# A minibinder against endolysin: helix and loop contacts

This site on endolysin asks a binder to satisfy several kinds of chemistry at once. A loop presents aromatic side chains among lysines and glycines, and the neighbouring helices add charged and polar groups. A partner has to cover the hydrophobic surface while accommodating the charges and backbone atoms around it.

Target sequence: MRTSNKGRNFIKGFESLELVAYPDPATGGKPWTIGWGHTKGVKPGDQITQQQAEQFFSDDLAVFELTVNSAIKRPMTQNQFDAMVSLAFNIGGPEFAGSTLVKKFNAGDVLGAADQFPRWKFGKGKVMPGLVKRRAGEREVFLS

Starting minibinder: DEYDRLLERMVELYQKHLPDGNANKLQAEVDDKDDIRAVIRAKRDEARRRGMDDLAAELERLLMQ

Structure prediction before any mutation:
Amino acid sequence: MRTSNKGRNFIKGFESLELVAYPDPATGGKPWTIGWGHTKGVKPGDQITQQQAEQFFSDDLAVFELTVNSAIKRPMTQNQFDAMVSLAFNIGGPEFAGSTLVKKFNAGDVLGAADQFPRWKFGKGKVMPGLVKRRAGEREVFLS
Amino acid sequence: DEYDRLLERMVELYQKHLPDGNANKLQAEVDDKDDIRAVIRAKRDEARRRGMDDLAAELERLLMQ
């Protein structure tokens, strides 16, 4: 499966678009970020167009689409796929693929899988309100 | 409930002592474990082996709560 246009726009809503490379706030340097969270090969001073940002996003998204397609062993609705791609994009492919969410979905426990989204709420050693909101939105899409 | 509180506190302690740490990776290590206290003990013992005595002491105090 591939992420729908609705799913792409949903994910973009949580990621800031930057057309000029910016440094990691925690390091003051690498990794540098451009587009919607793209870091591969990004250097200080890099600038891209909107069209280039879309291509980076599509290429980066394909990694997580493959992760979800490979990890999930049962039929998915488009909304379920989009929500799981959004989660994997944010928490990481390996973390998603090995998660209880995936185990429950593959066991046919769709509601149990939905209840796993809120668990992924930590950053910087604490619960992050932005992640709580994102997980709730992802769960809503997943159940829709 | 107790699971979530202890997990949250353990994540906080790890980020305090290992600021480069990834909270999602730590959560992934415990995501399929039912006994959070056994996980905290294992992490305390690992911290001791790595010479991270302050972290180990804080994890020990968490086990006492």
């Amino acid at each position: 499966m591939r992420t729908s246009n609705k799913g792409r726009n949903f994910i973009k809503g949580f990621e800031s678009l930057e057309l000029v490379a910016y440094p990691d706030p925690a390091t003051g340097g690498k990794p540098w970020t451009i587009g919607w969270g793209h870091t591969k090969g990004v250097k200080p001073g890099d600038q891209i167009t909107q069209q280039q940002a879309e291509q980076f996003f599509s290429d980066d998204l394909a990694v997580f689409e493959l992760t979800v397609n490979s990890a999930i062993k049962r039929p998915m609705t488009q909304n379920q796929f989009d929500a799981m791609v959004s989660l994997a994009f944010n928490i990481g492919g390996p973390e998603f693929a090995g998660s209880t969410l995936v185990k429950k979905f593959n066991a046919g426990d769709v509601l149990g899988a939905a209840d796993q989204f809120p668990r992924w709420k930590f950053g910087k050693g604490k619960v992050m309100p932005g992640l709580v909101k994102r997980r709730a939105g992802e769960r809503e899409v997943f159940l829709s | 409930d107790e699971y979530d509180r202890l997990l949250e506190r353990m994540v906080e302690l790890y980020q305090k002592h290992l600021p480069d740490g990834n909270a999602n990776k730590l959560q992934a290590e415990v995501d399929d474990k039912d006994d959070i206290r056994a996980v905290i003990r294992a992490k305390r013992d690992e911290a001791r082996r790595r010479g991270m005595d302050d972290l180990a002491a804080e994890l020990e105090r968490l086990l006492m709560q």

All structures and binding effects described here are computed, and none has been measured. Each design makes a replacement in the current lead, the best variant up to that point, and is compared with it. The binder has 65 residues, and every residue numbered 90 or above belongs to the target.

At the start, binder helix 1 lies against the target loop, with L7, E8 and V11 gathered around target F122. Helix 2 also touches F122 and extends past target W120 to E95, T100 and K103.

## The two ends of the interface

Consider D32H, which replaces a helix 2 aspartate that forms a salt bridge with target K103. Relative to the starting design, predicted affinity is neither appreciably raised nor lowered. H32 only grazes T100 and K103. Since the salt bridge disappears at no clear cost, it probably contributes little, as is common for ion pairs exposed to water. The starting design remains the current lead.

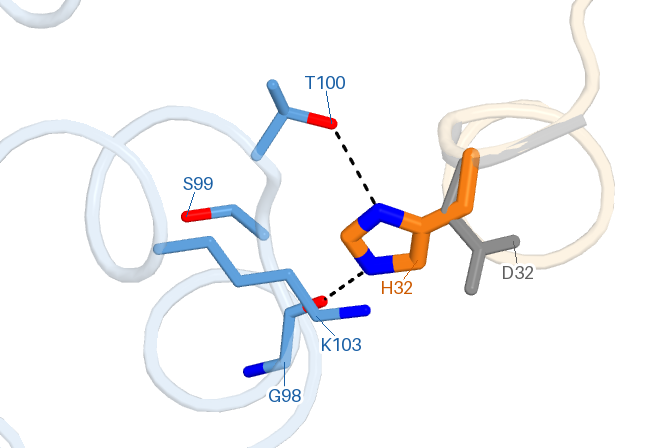
D32H, with the old side chain in gray, the new one in orange, and target G98, S99, T100 and K103 in blue. Here and below, any dashes link polar atoms that lie close in one sampled model; the text follows the consensus of the predictions, so the two can differ.

Binder Q15, in helix 1, rests against target K124 and G125 and hydrogen-bonds to the G125 backbone. Following Q15A, modelled binding is greatly enhanced. The alanine hardly reaches either residue, while elsewhere binder Y3 gains contact with R119 and binder D31 with W120. One interpretation is that the glutamine costs more in lost flexibility and hydration than its hydrogen bond repays, and that removing it lets the binder settle differently. Q15A is carried forward.

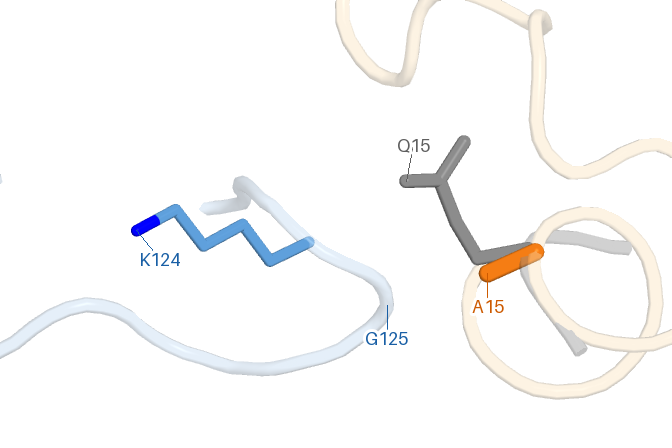
Q15A beside target K124 and G125.

Binder G21 sits in the loop between helices 1 and 2 and has no persistent contact with the target. Following G21F, the binder is expected to bind more tightly. The new ring makes only a glancing contact with target G125, so the contacts do not really explain the gain. G21F joins Q15A in the current lead.

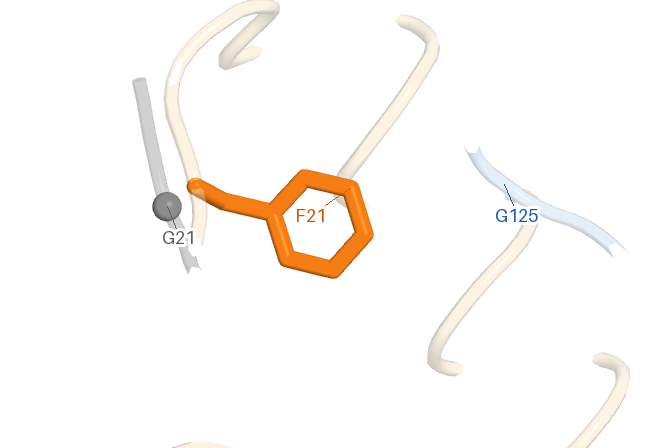
G21F beside target G125.

## Around target F122 and W120

L7M changes a helix 1 leucine that lies against target F122. After this replacement, the binder is predicted to hold the target more tightly than the current lead does. M7 still meets F122, and its flexible, unbranched chain may fit the ring more comfortably.

Helix 2 contacts also shift. Binder D31 gains S99, leaves W120 and moves its own backbone hydrogen bond from T100 to K103, while D32 loses its packing against K103. The gain may therefore not be purely local. The current lead becomes L7M+Q15A+G21F.

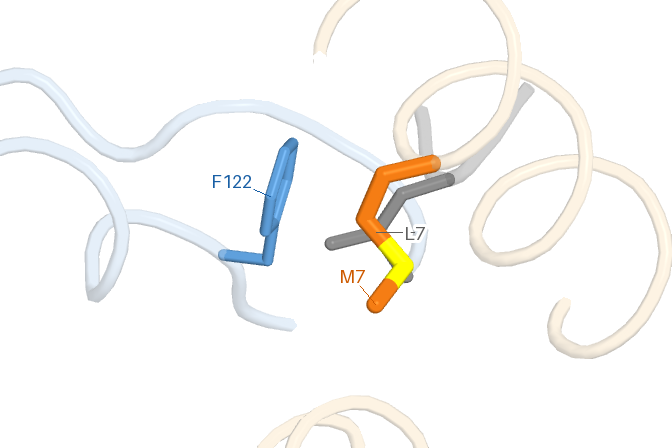
L7M beside target F122.

In helix 2, binder Q27 hydrogen-bonds to the backbone of target R119 and leans on W120. Following Q27I, the binder is computed to bind far more weakly. I27 touches both W120 and F122, but its side chain cannot form a hydrogen bond. Added hydrophobic contact appears to be a poor exchange for a polar link to the target backbone. Q27 stays.

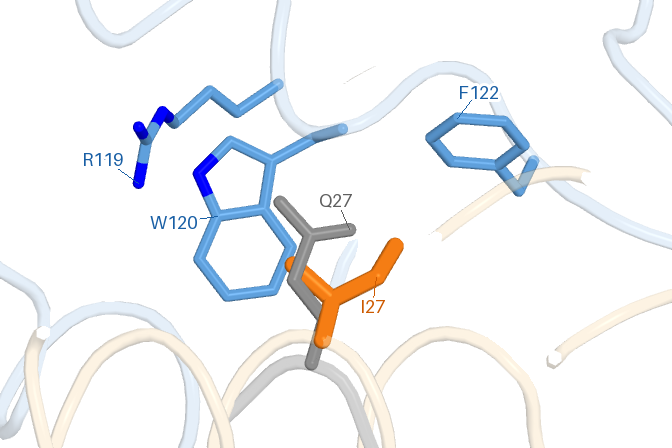
Q27I with target R119, W120 and F122.

## Helix 2 along target E95 to K103

Consider D32R, at a position where the aspartate now only brushes target G98 and K103. Relative to the current lead, predicted affinity is essentially unchanged. R32 hydrogen-bonds to K103 through its own backbone, which needs no particular side chain. With histidine and a full charge reversal both tolerated, this side chain seems to matter little. The lead keeps D32.

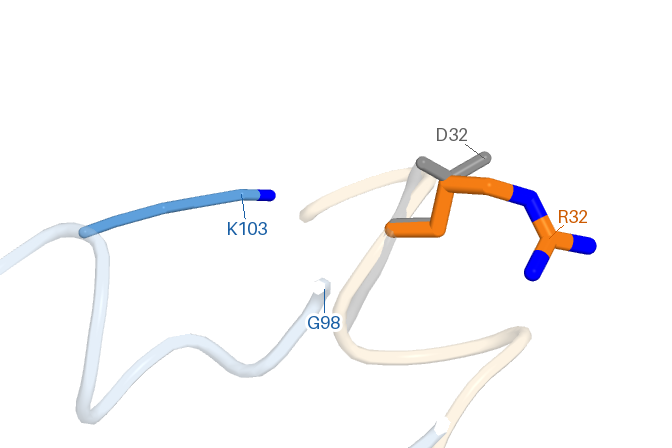
D32R near target G98 and K103.

One helical turn earlier, binder A28 sits against target E95. Following A28I, modelled binding is reduced. The isoleucine reaches G98 and S99 as well as E95, and binder N24 gains a hydrogen bond to the I91 backbone. Despite these additions, a bulky, branched hydrocarbon may crowd this polar stretch or shield it from water. A28 is retained.

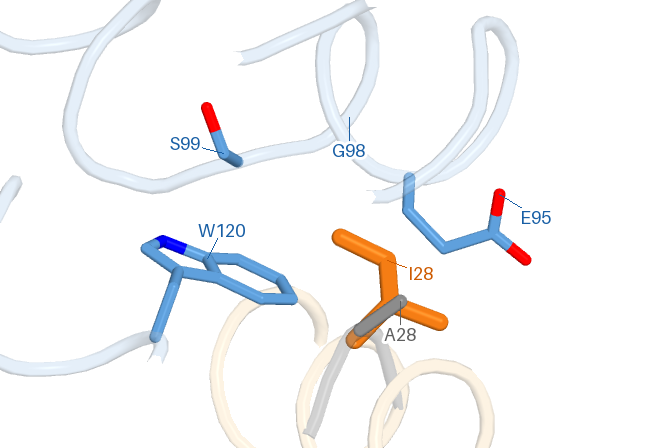
A28I among target E95, G98, S99 and W120.

## Target R119 and the adjoining loop

Binder V11, in helix 1, contacts target F122 and G125. Following V11L, the binder is expected to bind much less tightly. L11 keeps F122 but loses G125. Other helix 1 residues gain contacts, Y3 with F122 and E8 with K126 and the V127 backbone, while in helix 2 A23 loses F122, N24 loses W120 and D31 loses S99. This pattern suggests that the longer side chain tilts the binder at the expense of helix 2. V11 stays.

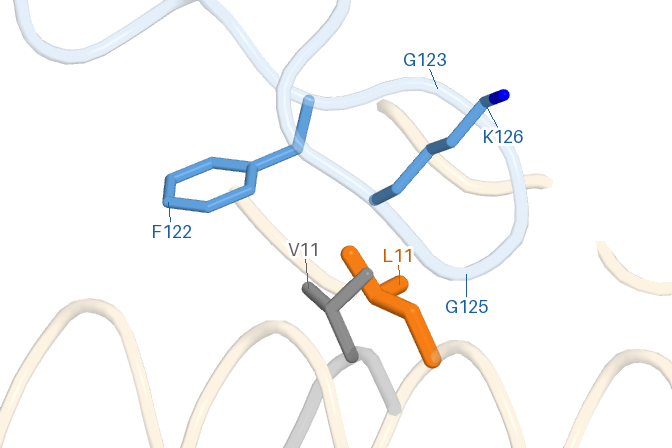
V11L with target F122, G123, G125 and K126.

Y3R replaces a tyrosine near the start of helix 1 that lies against target R119. After this replacement, the binder is predicted to hold the target more loosely than the current lead does. R3 puts a positive charge close to that of R119, making repulsion a likely cause. Binder D31 gains a salt bridge with R119 and backbone hydrogen bonds to R119 and T100, but leaves S99. Binder Q27 also loses its bond to the R119 backbone, and N24 its contact with W120. The lead keeps Y3.

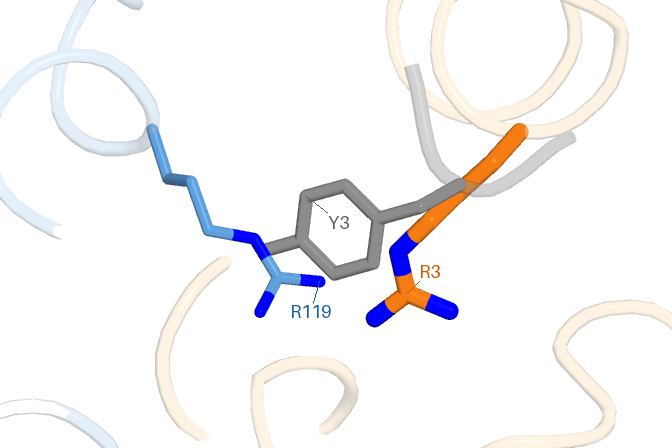
Y3R beside target R119.

Binder N24, in helix 2, nestles against target I91 and W120. Following N24Q, the binder is computed to bind far more weakly. Q24 keeps I91 and forms a hydrogen bond to the F122 backbone, but it gives up W120, and binder E8 loses V127. Both side chains end in an amide, so the extra methylene probably places that group where it disturbs the fit. N24 is retained.

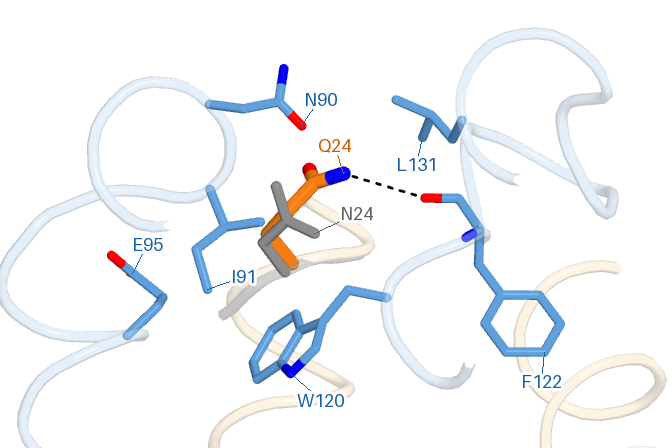
N24Q among target N90, I91, E95, W120, F122 and L131.

Consider E8P, which replaces a helix 1 glutamate in contact with target F122 and V127. Relative to the current lead, predicted affinity is lowered. P8 retains only F122. The salt bridge from binder D4 to target K121 disappears, as does the Q27 bond to the R119 backbone, although Y3 now bonds to that backbone and the D31 backbone bonds to T100. Proline lacks the amide hydrogen that a helix uses, so distortion of helix 1 is a plausible cause. E8 stays.

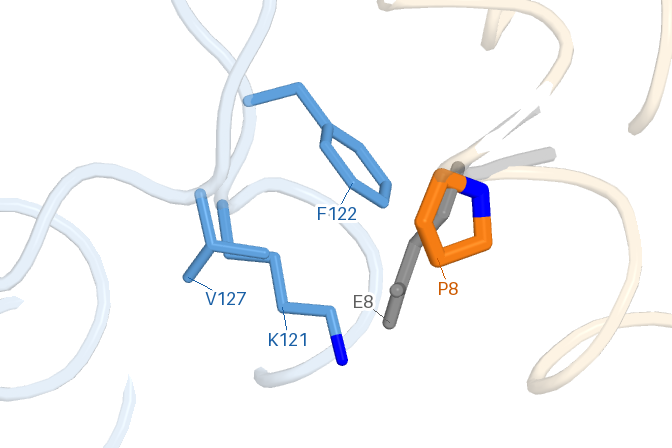
E8P with target K121, F122 and V127.

Y3F removes the hydroxyl from the binder tyrosine that rests on target R119. Following this replacement, modelled binding is practically unaltered. F3 lies against R119 too. Taken with the arginine result, this suggests that the aromatic ring is the useful part and the hydroxyl is dispensable. The current lead is unchanged.

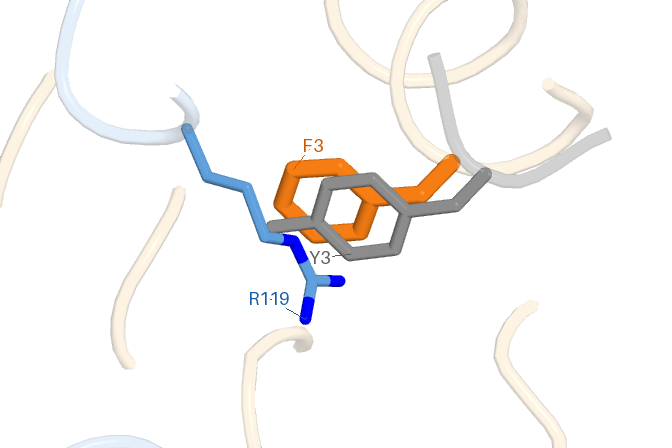
Y3F beside target R119.

Q27E puts an acid of similar shape in place of the binder amide that bonds to the R119 backbone and touches W120. Following this replacement, the binder is expected to bind much less tightly. E27 contacts R119, W120 and F122, forms a salt bridge with R119 and bonds to it through its own backbone. Binder Y3 also gains a hydrogen bond to R119, while D31 loses its bond to K103.

The link from side chain 27 to the target backbone, however, is gone, as it is with isoleucine. A charged carboxylate cannot donate a hydrogen bond to a carbonyl and is costly to bury, which may outweigh the new ion pair. The lead keeps Q27.

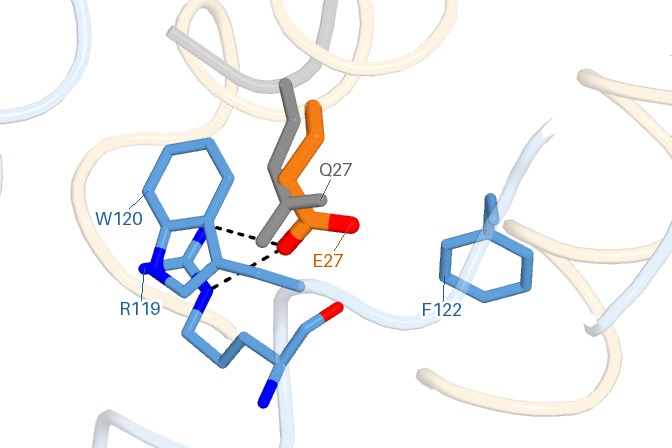
Q27E with target R119, W120 and F122.

E8H returns to the helix 1 glutamate that touches target F122 and V127. After this replacement, the binder is predicted to hold the target about as tightly as the current lead does. H8 keeps F122 and loses V127. Proline loses the same contact, so its penalty more likely comes from its effect on the helix than from the missing V127 contact or negative charge. E8 remains in the lead.

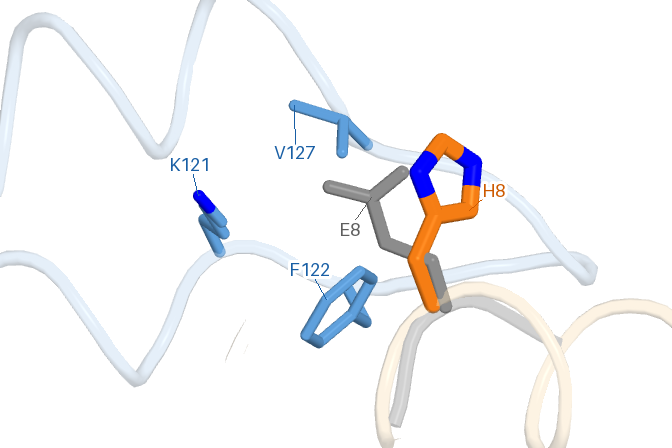
E8H with target K121, F122 and V127.

## The contact face of helix 2

Binder D31 lies against target S99 and T100, with its side chain hydrogen-bonded to the T100 backbone and its own backbone bonded to K103. Following D31L, the binder is computed to bind far more weakly. L31 touches W120 instead and bonds to T100 only through its own backbone. Elsewhere, binder N24 gains a bond to the I91 backbone and A23 loses F122. Aspartate suits the exposed backbone amides at the start of a helix, where T100 sits, and leucine's inability to accept such a bond probably explains the loss. D31 stays.

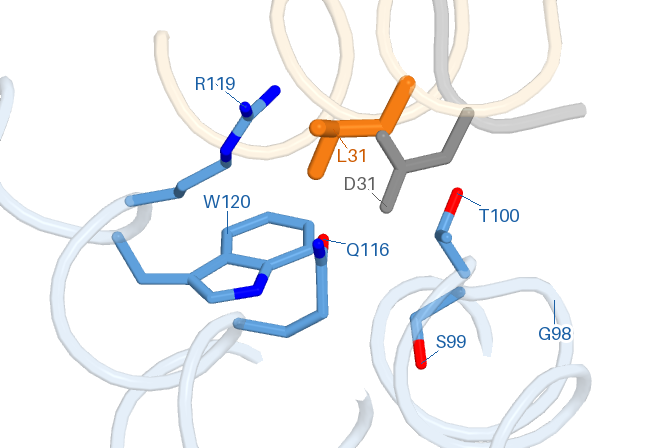
D31L among target G98, S99, T100, Q116, R119 and W120.

Consider K25Y, at a helix 2 lysine that only skims target E95. Relative to the current lead, predicted affinity is lowered. The tyrosine makes fuller contact with E95, but it replaces a positive charge near that acid with a bulky neutral ring. Loss of a loose electrostatic attraction, or poorer hydration of E95, could account for the result. K25 is retained.

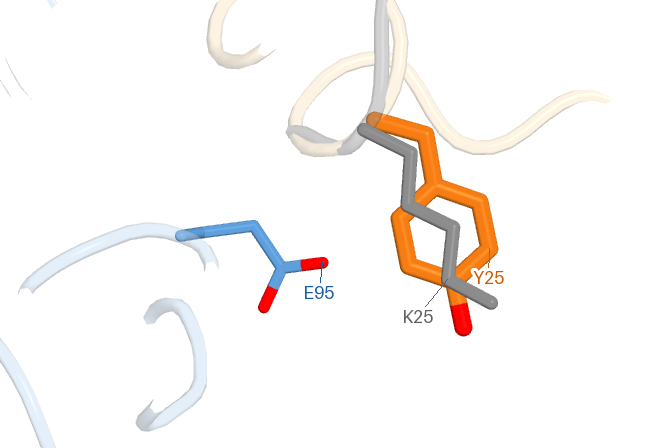
K25Y beside target E95.

Q27V places a short, branched side chain where the binder glutamine meets W120 and the R119 backbone. Following this replacement, modelled binding is sharply reduced. V27 contacts W120 and F122, as isoleucine does, and likewise lacks the hydrogen bond. Isoleucine, glutamate and valine all gain F122 contact and all fare far worse, which points to the amide's bond with the target backbone as the important feature. Q27 stays.

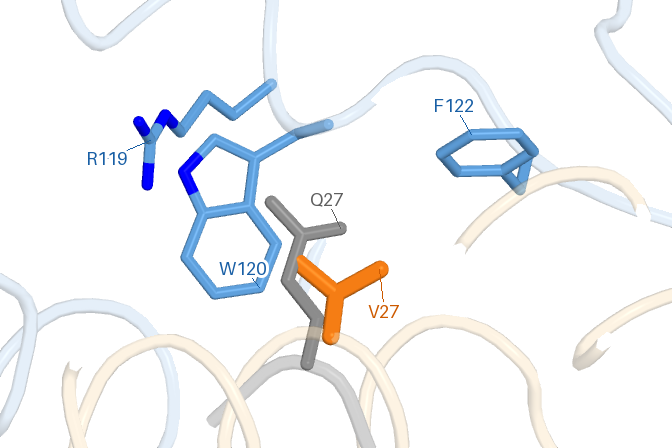
Q27V with target R119, W120 and F122.

## The whole interface

The best design in the series is L7M+Q15A+G21F. It is predicted to bind far better than the starting design, and its interface is modelled with confidence.

Final sequence: DEYDRLMERMVELYAKHLPDFNANKLQAEVDDKDDIRAVIRAKRDEARRRGMDDLAAELERLLMQ

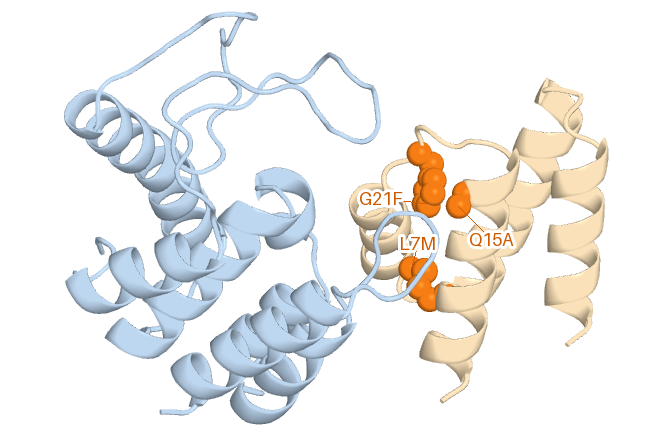
The final complex, with the target in pale blue, the binder in pale orange and the side chains that differ from the start as orange spheres.

The predictions favor a binder that fits closely around target F122, using M7, E8, V11 and A23, and anchors helix 2 to the target backbone with polar side chains. The anchors are a glutamine at binder position 27, directed at R119, and an aspartate at 31, directed at T100. Size and shape matter nearby: methionine is preferred to leucine at 7, valine to leucine at 11, asparagine to glutamine at 24, and alanine to isoleucine at 28.

Toward the edges, the predictions favor alanine at binder position 15, phenylalanine at 21, lysine at 25 and an aromatic ring at 3. Binder D1 and D4 form modelled salt bridges with target R119 and K121, although no replacement tests them. Position 32 tolerates changes of charge, and position 8 accepts histidine.

The predictions disfavor proline at position 8 in helix 1, a positive charge at 3 facing target R119, extra bulk at 11, 24 or 28, and any loss of the side-chain hydrogen bonds at 27 and 31, even when the replacement brings new contacts of its own.